# Editing a nanobody against a bacterial winged helix-turn-helix regulator

An arginine stood between two acidic residues where a helix gave way to a loop in the target, a bacterial winged helix-turn-helix transcriptional regulator. The site extended from this loop across neighbouring strands to the start of another helix. All structures and outcomes described here were computed from predicted complexes, and none was measured.

Target sequence: MNTRSDNRQVVECADGCDVTLVDADAVRDAKAALPATACLKVMADIFSALADPTRLKILSALAERDLCVCDLAEVSGVSQSAVSHQLRLLRDRDLVVFSRDGRRAVYTLSDAHVATLLEQGREHAGERA

Starting nanobody: QVQLQESGGGLVQAGGSLRLSCAASGYTFSISTTGWYRQAPGKEREFVAAIYLGGSTEYADSVKGRFTISRDNAKNTVYLQMNSLKPEDTAVYYCAAREFGSIEFGYWGQGTQVTVSS

Predicted structure:
């Protein structure tokens, strides 16, 4: 069964299932690797913002280059007002930033980390789509 | 801080080719766009080419079809391949980089001279 230390113990499953063997060494290692609770909450908020095809279109377009709201509406196939609403949600989570270029607001991703997240998600999804 | 260093300038005959390199160092994760500008004596600095985060490119009309910008992310280096060079291409060429969230190029190299003789 397990080939690690003899510090295994039998724990009943919380949902009333059969007895489960717990590998104490594996559990210790996994617990030590957990991010802090505050970090997990921020991570969850970020991934929640990504869990929408329209927002993914906007972010994927910005992963190519900086774009204004008008450009993003054309790329995403939704109205400028809908794009502006989505950009506000993304801004609130530090996934995009903007600056003024004359009369237009030009958006970019907030940094290269956001582009990396999108790339990994795209590659994984492409394996299954 | 980001530092940019150009290389590859020199003297070349009209119709010839030259490849410029721009090596970036420092905190390069902040850079969204890298490009090339040039300045001939007595003229204002003008845009030549840019490569965006995802690899799309933009060129000044005067160099389209002759110049190619490309990037090697492993080396943090951007290249400008200049073919079919004309005397009008004679200038100091500057590498420039723009951070995420900025519309202005905030980092500039020292420049490299390109001279095209007839």
């Amino acid at each position: 069964m397990n080939t690690r230390s003899d510090n295994r113990q039998v724990v009943e499953c919380a949902d009333g299932c059969d007895v489960t063997l717990v590998d104490a060494d594996a559990v210790r290692d996994a617990k030590a690797a957990l991010p802090a609770t505050a970090c997990l909450k921020v991570m969850a908020d970020i991934f929640s913002a990504l869990a929408d095809p329209t927002r993914l279109k906007i972010l994927s377009a910005l992963a190519e280059r900086d774009l204004c709201v008008c450009d993003l509406a054309e790329v995403s196939g939704v109205s400028q007002s809908a794009v502006s609403h989505q950009l506000r949600l993304l801004r609130d989570r530090d996934l995009v930033v903007f600056s003024r270029d004359g009369r237009r607001a030009v958006y970019t991703l907030s940094d290269a980390h956001v582009a990396t997240l999108l790339e990994q998600g795209r590659e994984h999804a492409g394996e299954r789509a | 801080q980001v530092q940019l260093q150009e290389s590859g300038g020199g003297l070349v005959q009209a119709g010839g080719s030259l490849r410029l390199s721009c090596a970036a160092s420092g905190y390069t994760f902040s850079i969204s766009t890298t490009g090339w500008y040039r300045q001939a004596p007595g003229k204002e600095r003008e845009f030549v080419a840019a490569i965006y985060l995802g690899g799309s490119t933009e060129y000044a009309d005067s160099v389209k079809g002759r110049f190619t910008i490309s990037r090697d992310n492993a080396k943090n280096t951007v290249y400008l391949q200049m073919n079919s060079l004309k005397p009008e291409d004679t200038a100091v060429y500057y590498c420039a980089a723009r951070e995420f969230g900025s519309i202005e190029f905030g980092y500039w190299g020292q420049g490299t001279q390109v001279t095209v003789s007839s």

Residues were numbered sequentially along each chain, without an antibody numbering scheme. Two of the nanobody's three binding loops, CDR2 and CDR3, made the starting interface. CDR2 lay against target Ala63, Glu64 and Arg65, while CDR3 reached target Asp66, the strands and the stretch from Leu109 to Ala112. Each variant was built on the best design so far, called the reference, and compared with it.

## Variant 1: p.Tyr52Glu and p.Ser102Tyr

Binder Tyr52 in CDR2 rested against target Arg65, and binder Ser102 in CDR3 only grazed target Ser99. Changing them to glutamate and tyrosine was predicted to diminish binding, so the starting design remained the reference.

The variant could not be placed reliably on the target. Losing the ring beside the arginine may have cost more than an opposite charge could repay, but the two edits were not separated.

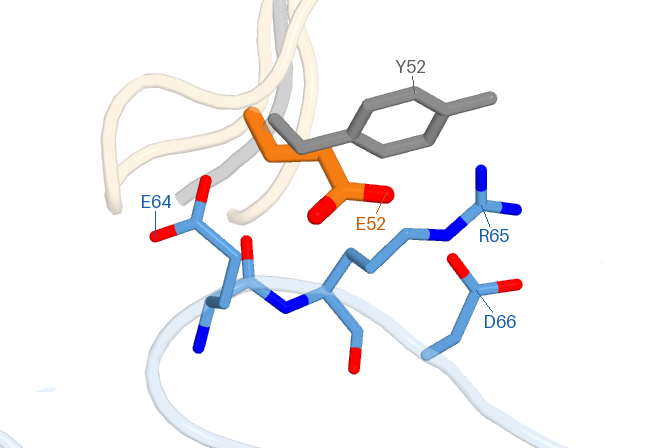
Close-up of p.Tyr52Glu laid onto the earlier design's pose, with the old side chain gray, the new one orange and target Glu64, Arg65 and Asp66 blue. Only one of the repeated predictions is pictured each time, with dashes for its possible hydrogen bonds; the description keeps to bonds found in a majority of the models.

## Variant 2: p.Ser32Phe and p.Ile103Phe

Phenylalanine replaced both Ser32 in CDR1, which had no consistent partner, and Ile103 in CDR3, which touched target Asp101 and Val106. The modelled interaction got stronger, and both edits were carried forward.

Binder Phe32 met target Ala63 and Arg65, while Phe103 spread over target Val97, Phe98, Ser99, Val106, Tyr107 and Thr108. The pose shifted: binder Phe100 reached target Ala115, and binder Gly101 formed a backbone hydrogen bond with target Leu109, although CDR2 lost some contacts with Ala63 and Glu64. The broader aromatic packing probably outweighed those losses, but neither edit could be credited alone.

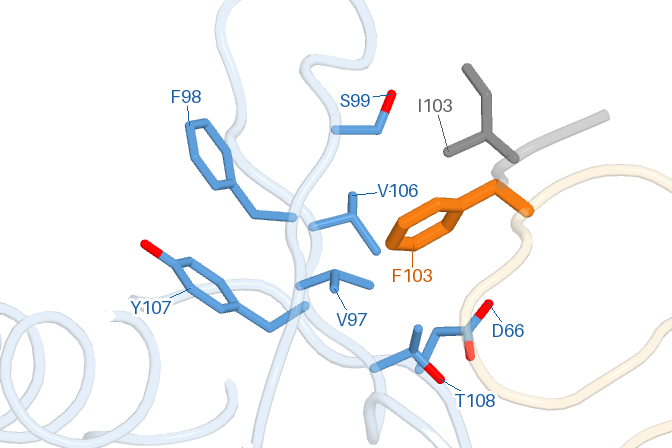
The p.Ile103Phe edit beside target Val97 to Ser99 and Val106 to Thr108.

## Variant 3: p.Phe32Glu

Binder Phe32, lying against target Ala63 and Arg65, became glutamate. This variant was predicted to bind much more weakly, and Phe32 stayed.

No dependable pose emerged. A plausible reading was that this position needed a broad nonpolar face against the target, which a small, strongly hydrated carboxylate could not supply even near an arginine.

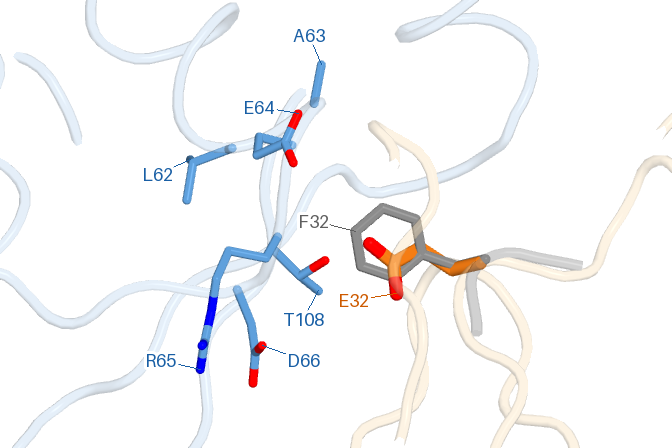
The p.Phe32Glu edit with target Leu62 to Asp66 and Thr108.

## Variant 4: p.Leu53Asn

Binder Leu53 in CDR2, without a lasting target contact since the pose shifted, was changed to asparagine. The edit was expected to help, and the variant became the reference.

Asn53 lightly brushed target Ala63, Glu64 and Arg65. Binder Gly54 recovered its backbone hydrogen bond with Glu64, while binder Phe32 lost touch with Ala63. The smaller, polar side chain may have let the CDR2 backbone settle against the end of the target helix.

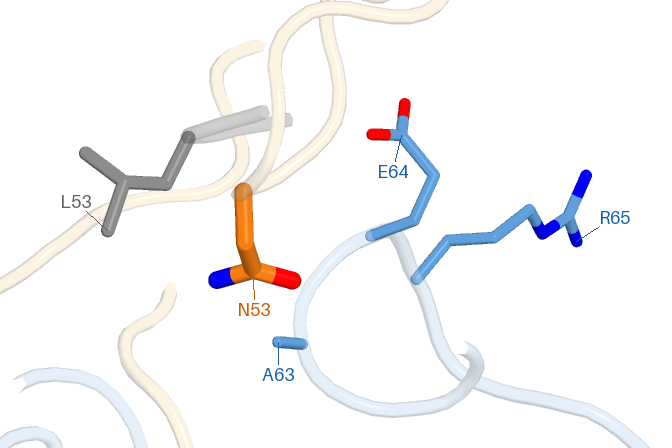
The p.Leu53Asn edit next to target Ala63, Glu64 and Arg65.

## Variant 5: p.Phe29Glu

Glutamate replaced binder Phe29 in CDR1, which leaned on target Ala112 and His113. By the model, the variant was more likely to bind, and Glu29 was kept.

The new side chain made only glancing contact with Ala112, so the contacts did not explain the gain. They did suggest that an aromatic ring could touch the target without being needed there.

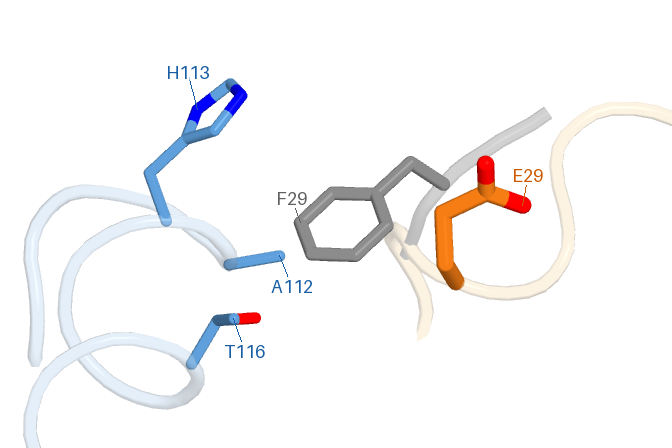
The p.Phe29Glu edit near target Ala112, His113 and Thr116.

## Variant 6: p.Ser30Asn and p.Phe103Trp

Binder Ser30 in CDR1, which had no regular contact, became asparagine, and Phe103, which covered the target strands, became tryptophan. The pair was expected to hurt and was not retained.

Asn30 skimmed target Ala112. Trp103 kept the phenylalanine's partners and added target Asp66. The larger ring may have fitted less comfortably, though the asparagine could also have been responsible. Touching more of the target did not guarantee a better prediction.

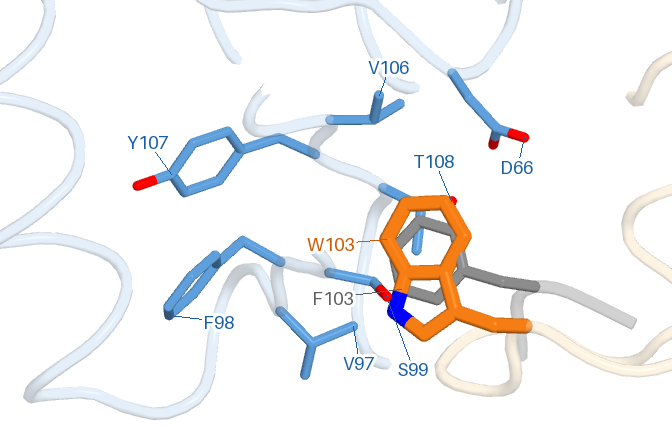
The p.Phe103Trp edit with target Asp66, Val97 to Ser99 and Val106 to Thr108.

## Variant 7: p.Phe32Leu and p.Gly54Pro

Leucine replaced binder Phe32, which lay against target Arg65, and proline replaced binder Gly54, whose backbone bonded to that of target Glu64. The modelled interaction got much weaker, leaving the reference unchanged.

The prediction gave no trustworthy arrangement of the complex. Proline lacks an amide hydrogen and restricts the backbone, while leucine lacks a flat aromatic face, so either edit could have disrupted the fit.

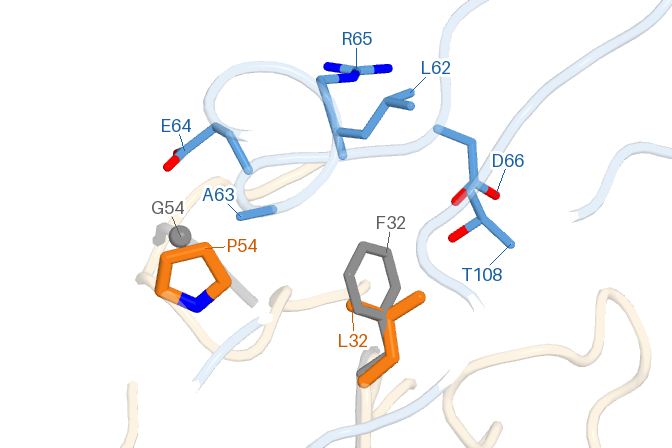
The p.Phe32Leu and p.Gly54Pro edits around target Leu62 to Asp66 and Thr108.

## Variant 8: p.Tyr52Asn

Binder Tyr52, the other ring against target Arg65, was changed to asparagine. This was predicted to diminish binding sharply, and the tyrosine was retained.

The nanobody's position on the target became uncertain. As a lone edit, this pointed to position 52 itself: a short amide probably could not replace a ring's contact with the flat guanidinium group of arginine.

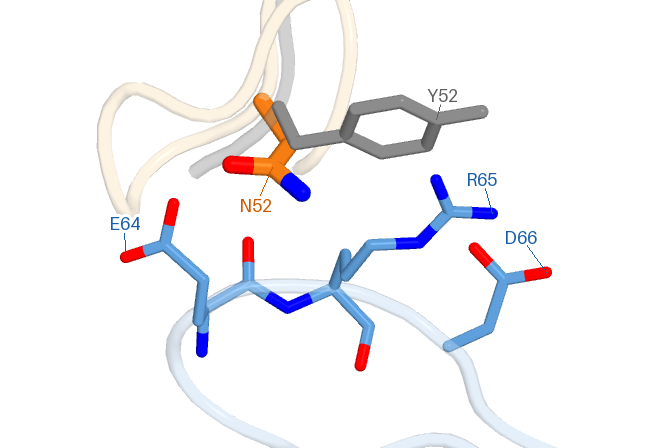
The p.Tyr52Asn edit overlaid on the earlier design's pose, with target Glu64, Arg65 and Asp66.

## Variant 9: p.Phe100Ser

Binder Phe100 in CDR3, nestled against target Leu109, Asp111, Ala112 and Ala115, was cut down to serine. The model made this variant far less likely to bind, and it was set aside.

No reliable pose was found. The leucine and alanines offered a largely nonpolar patch, which serine was presumably too small and polar to cover.

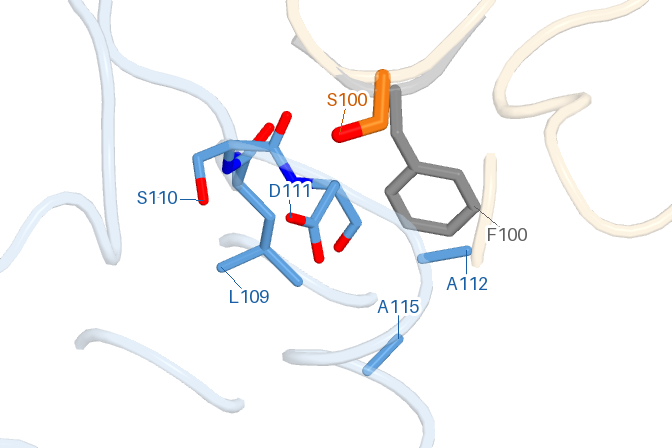
The p.Phe100Ser edit laid onto the earlier design's pose, with target Leu109 to Ala112 and Ala115.

## Variant 10: p.Tyr52His, p.Gly55Lys and p.Glu58Asp

Three CDR2 residues changed together. In the reference, Tyr52 touched target Arg65, the Gly55 backbone hydrogen-bonded to target Glu64, and Glu58 formed a salt bridge with Arg65. The variant was predicted to bind more tightly, and all three edits entered the reference.

His52, Lys55 and Asp58 each preserved the earlier interaction, and binder Ser56 gained contact with Arg65. Histidine kept a ring beside the arginine, lysine added positive charge near Glu64, and aspartate shortened the acidic side chain. Any of these might have contributed, but none was tested alone.

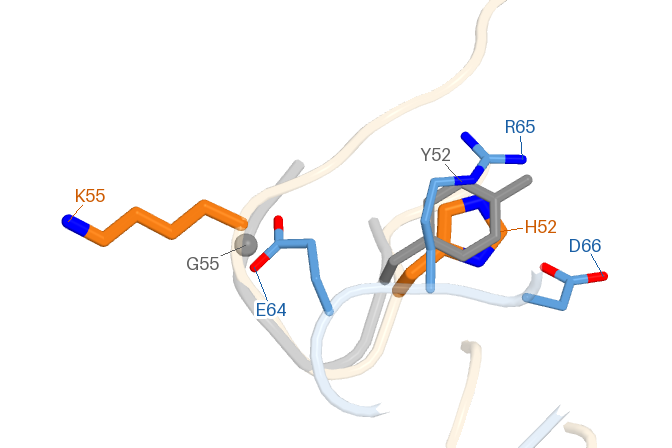
The p.Tyr52His and p.Gly55Lys edits beside target Glu64, Arg65 and Asp66.

## Variant 11: p.Arg98Val and p.Phe103Gly

In CDR3, valine replaced Arg98, the salt-bridge partner of target Asp66, and glycine replaced Phe103, which lay across the target strands. The edits were expected to hurt badly, and neither was kept.

Val98 had no persistent contact, and Gly103 scarcely reached target Ser99. Losing both a charge pair and a broad packing surface likely explained the drop, although their shares remained unknown.

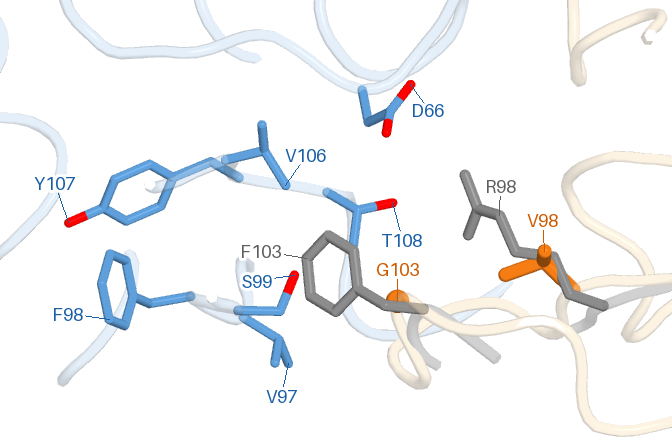
The p.Arg98Val and p.Phe103Gly edits with target Asp66, Val97 to Ser99 and Val106 to Thr108.

## Variant 12: p.Gly54Ala

Binder Gly54, joined backbone to backbone with target Glu64 by a hydrogen bond, became alanine. Predicted binding was much weaker, so glycine stayed.

Ala54 pressed against Glu64 without that bond, and binder Phe32 regained target Ala63. Even a methyl group seemed too much here, perhaps because the loop needed a close approach or backbone angles that glycine adopts most easily.

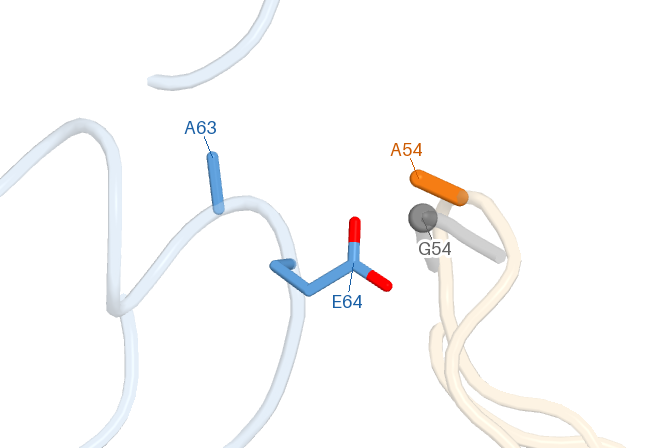
The p.Gly54Ala edit next to target Ala63 and Glu64.

## Variant 13: p.Gly54Tyr, p.Phe100Tyr and p.Phe103Ala

Tyrosines replaced binder Gly54, bonded to target Glu64, and binder Phe100, seated on the patch around target Leu109. Alanine replaced binder Phe103 over the strands. The modelled interaction became far weaker, and the reference stood.

Tyr54 lay against target Ala63 and Glu64 but lost the backbone bond. Binder Asn53 picked up packing and a backbone bond with Glu64, and Phe32 touched Ala63 again. Tyr100 kept the same partners, whereas Ala103 only grazed target Ser99. The contacts made positions 54 and 103 the likelier causes, without showing that Tyr100 was harmless.

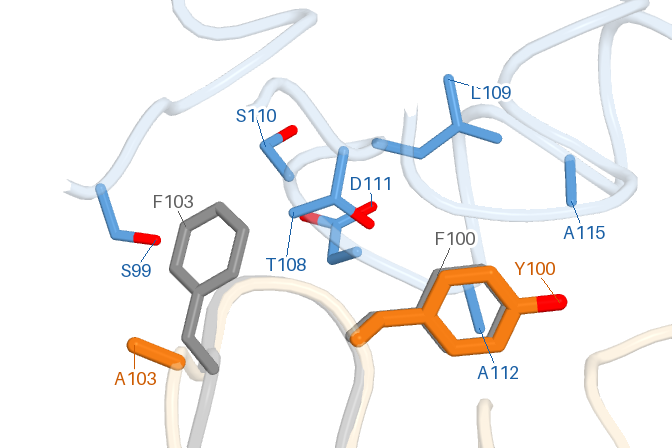
The p.Phe100Tyr and p.Phe103Ala edits with target Ser99, Thr108 to Ala112 and Ala115.

## Variant 14: p.His52Glu

Binder His52, resting on target Arg65, was changed to glutamate. The edit was predicted to diminish binding greatly and was dropped.

The complex had no convincing pose. Taken with the earlier glutamate and asparagine variants at this position, the result suggested that a flat ring mattered more here than a charge opposite to the arginine's.

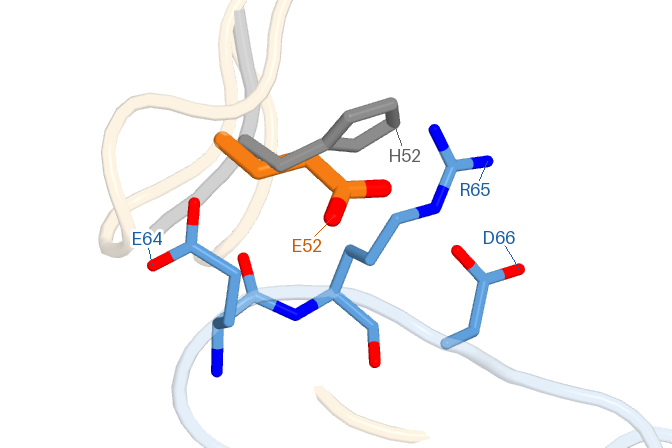
The p.His52Glu edit overlaid on the earlier design's pose, with target Glu64, Arg65 and Asp66.

## Variant 15: p.Gly101His

Histidine replaced binder Gly101 in CDR3, which shared a backbone hydrogen bond with target Leu109. By the model, the variant was less likely to bind, and Gly101 remained.

His101 kept that bond and added both packing and a backbone bond with target Ser110. These contacts did not account for the loss, although strain in the loop was one possibility.

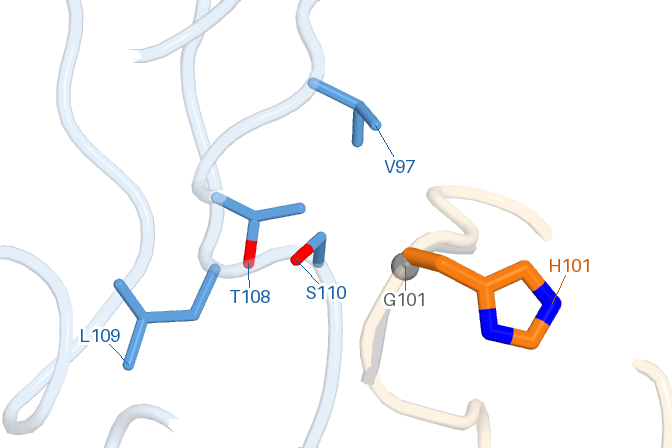
The p.Gly101His edit near target Val97, Thr108, Leu109 and Ser110.

## Variant 16: p.Gly54Glu

Binder Gly54, the backbone partner of target Glu64, became glutamate. This variant was predicted to bind far more weakly and was not adopted.

Glu54 lost the hydrogen bond and sat against Glu64, bringing two negative charges together. Repulsion probably added to the cost, but neutral alanine had also fared badly, so the loss of glycine was the simpler shared explanation.

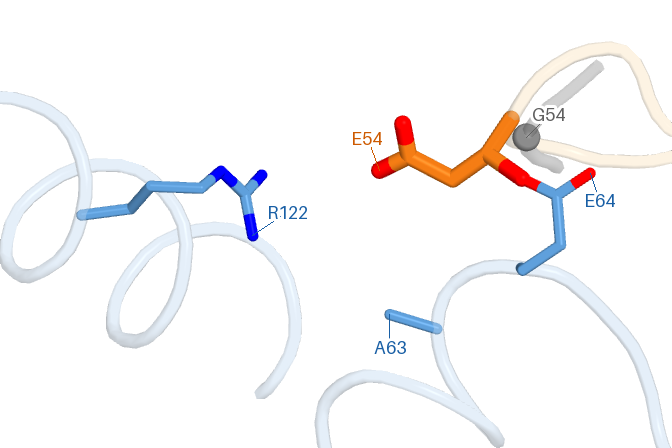
The p.Gly54Glu edit with target Ala63, Glu64 and Arg122.

## The resulting design

Variant 10 was the best overall, carrying p.Phe29Glu, p.Ser32Phe, p.Tyr52His, p.Leu53Asn, p.Gly55Lys, p.Glu58Asp and p.Ile103Phe. It was predicted to bind much more tightly than the starting nanobody, with moderate confidence in the modelled interface.

Final nanobody: QVQLQESGGGLVQAGGSLRLSCAASGYTESIFTTGWYRQAPGKEREFVAAIHNGKSTDYADSVKGRFTISRDNAKNTVYLQMNSLKPEDTAVYYCAAREFGSFEFGYWGQGTQVTVSS

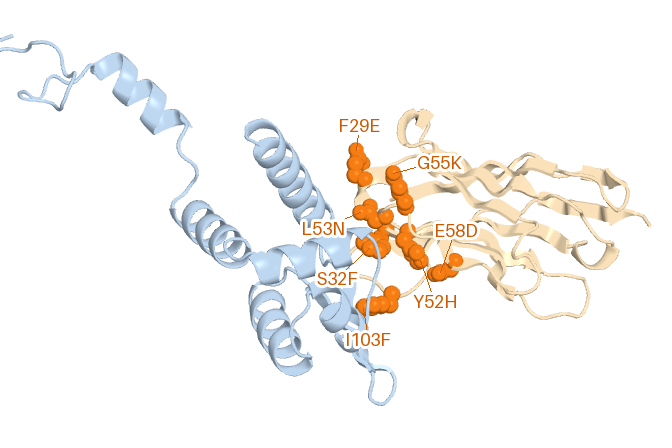
The whole final complex, with the target pale blue, the binder pale orange and side chains that differ from the start shown as orange spheres.

## What the target wanted from a binder

Around target Arg65, the predictions favored rings at binder positions 32 and 52: phenylalanine at the first, and histidine or tyrosine at the second. An acidic residue at 58 supplied the salt bridge. They also favored Asn53, which in the final model hydrogen-bonded to the backbone of target Ala63, and Gly54, within a stretch of CDR2 backbone that bonded to target Glu64.

In CDR3, the favored design placed Phe100 on the patch formed by target Leu109, Ala112 and Ala115, and Phe103 across the strands. Binder Gly101 bonded to the backbone of target Leu109, and binder Arg98 paired with target Asp66.

The predictions argued against glutamate at binder positions 32 or 52, asparagine at 52, serine at 100, histidine at 101 and every side chain tried at 54. Shrinking or enlarging Phe103 and removing Arg98 were also disfavored, though these were only tried alongside other edits.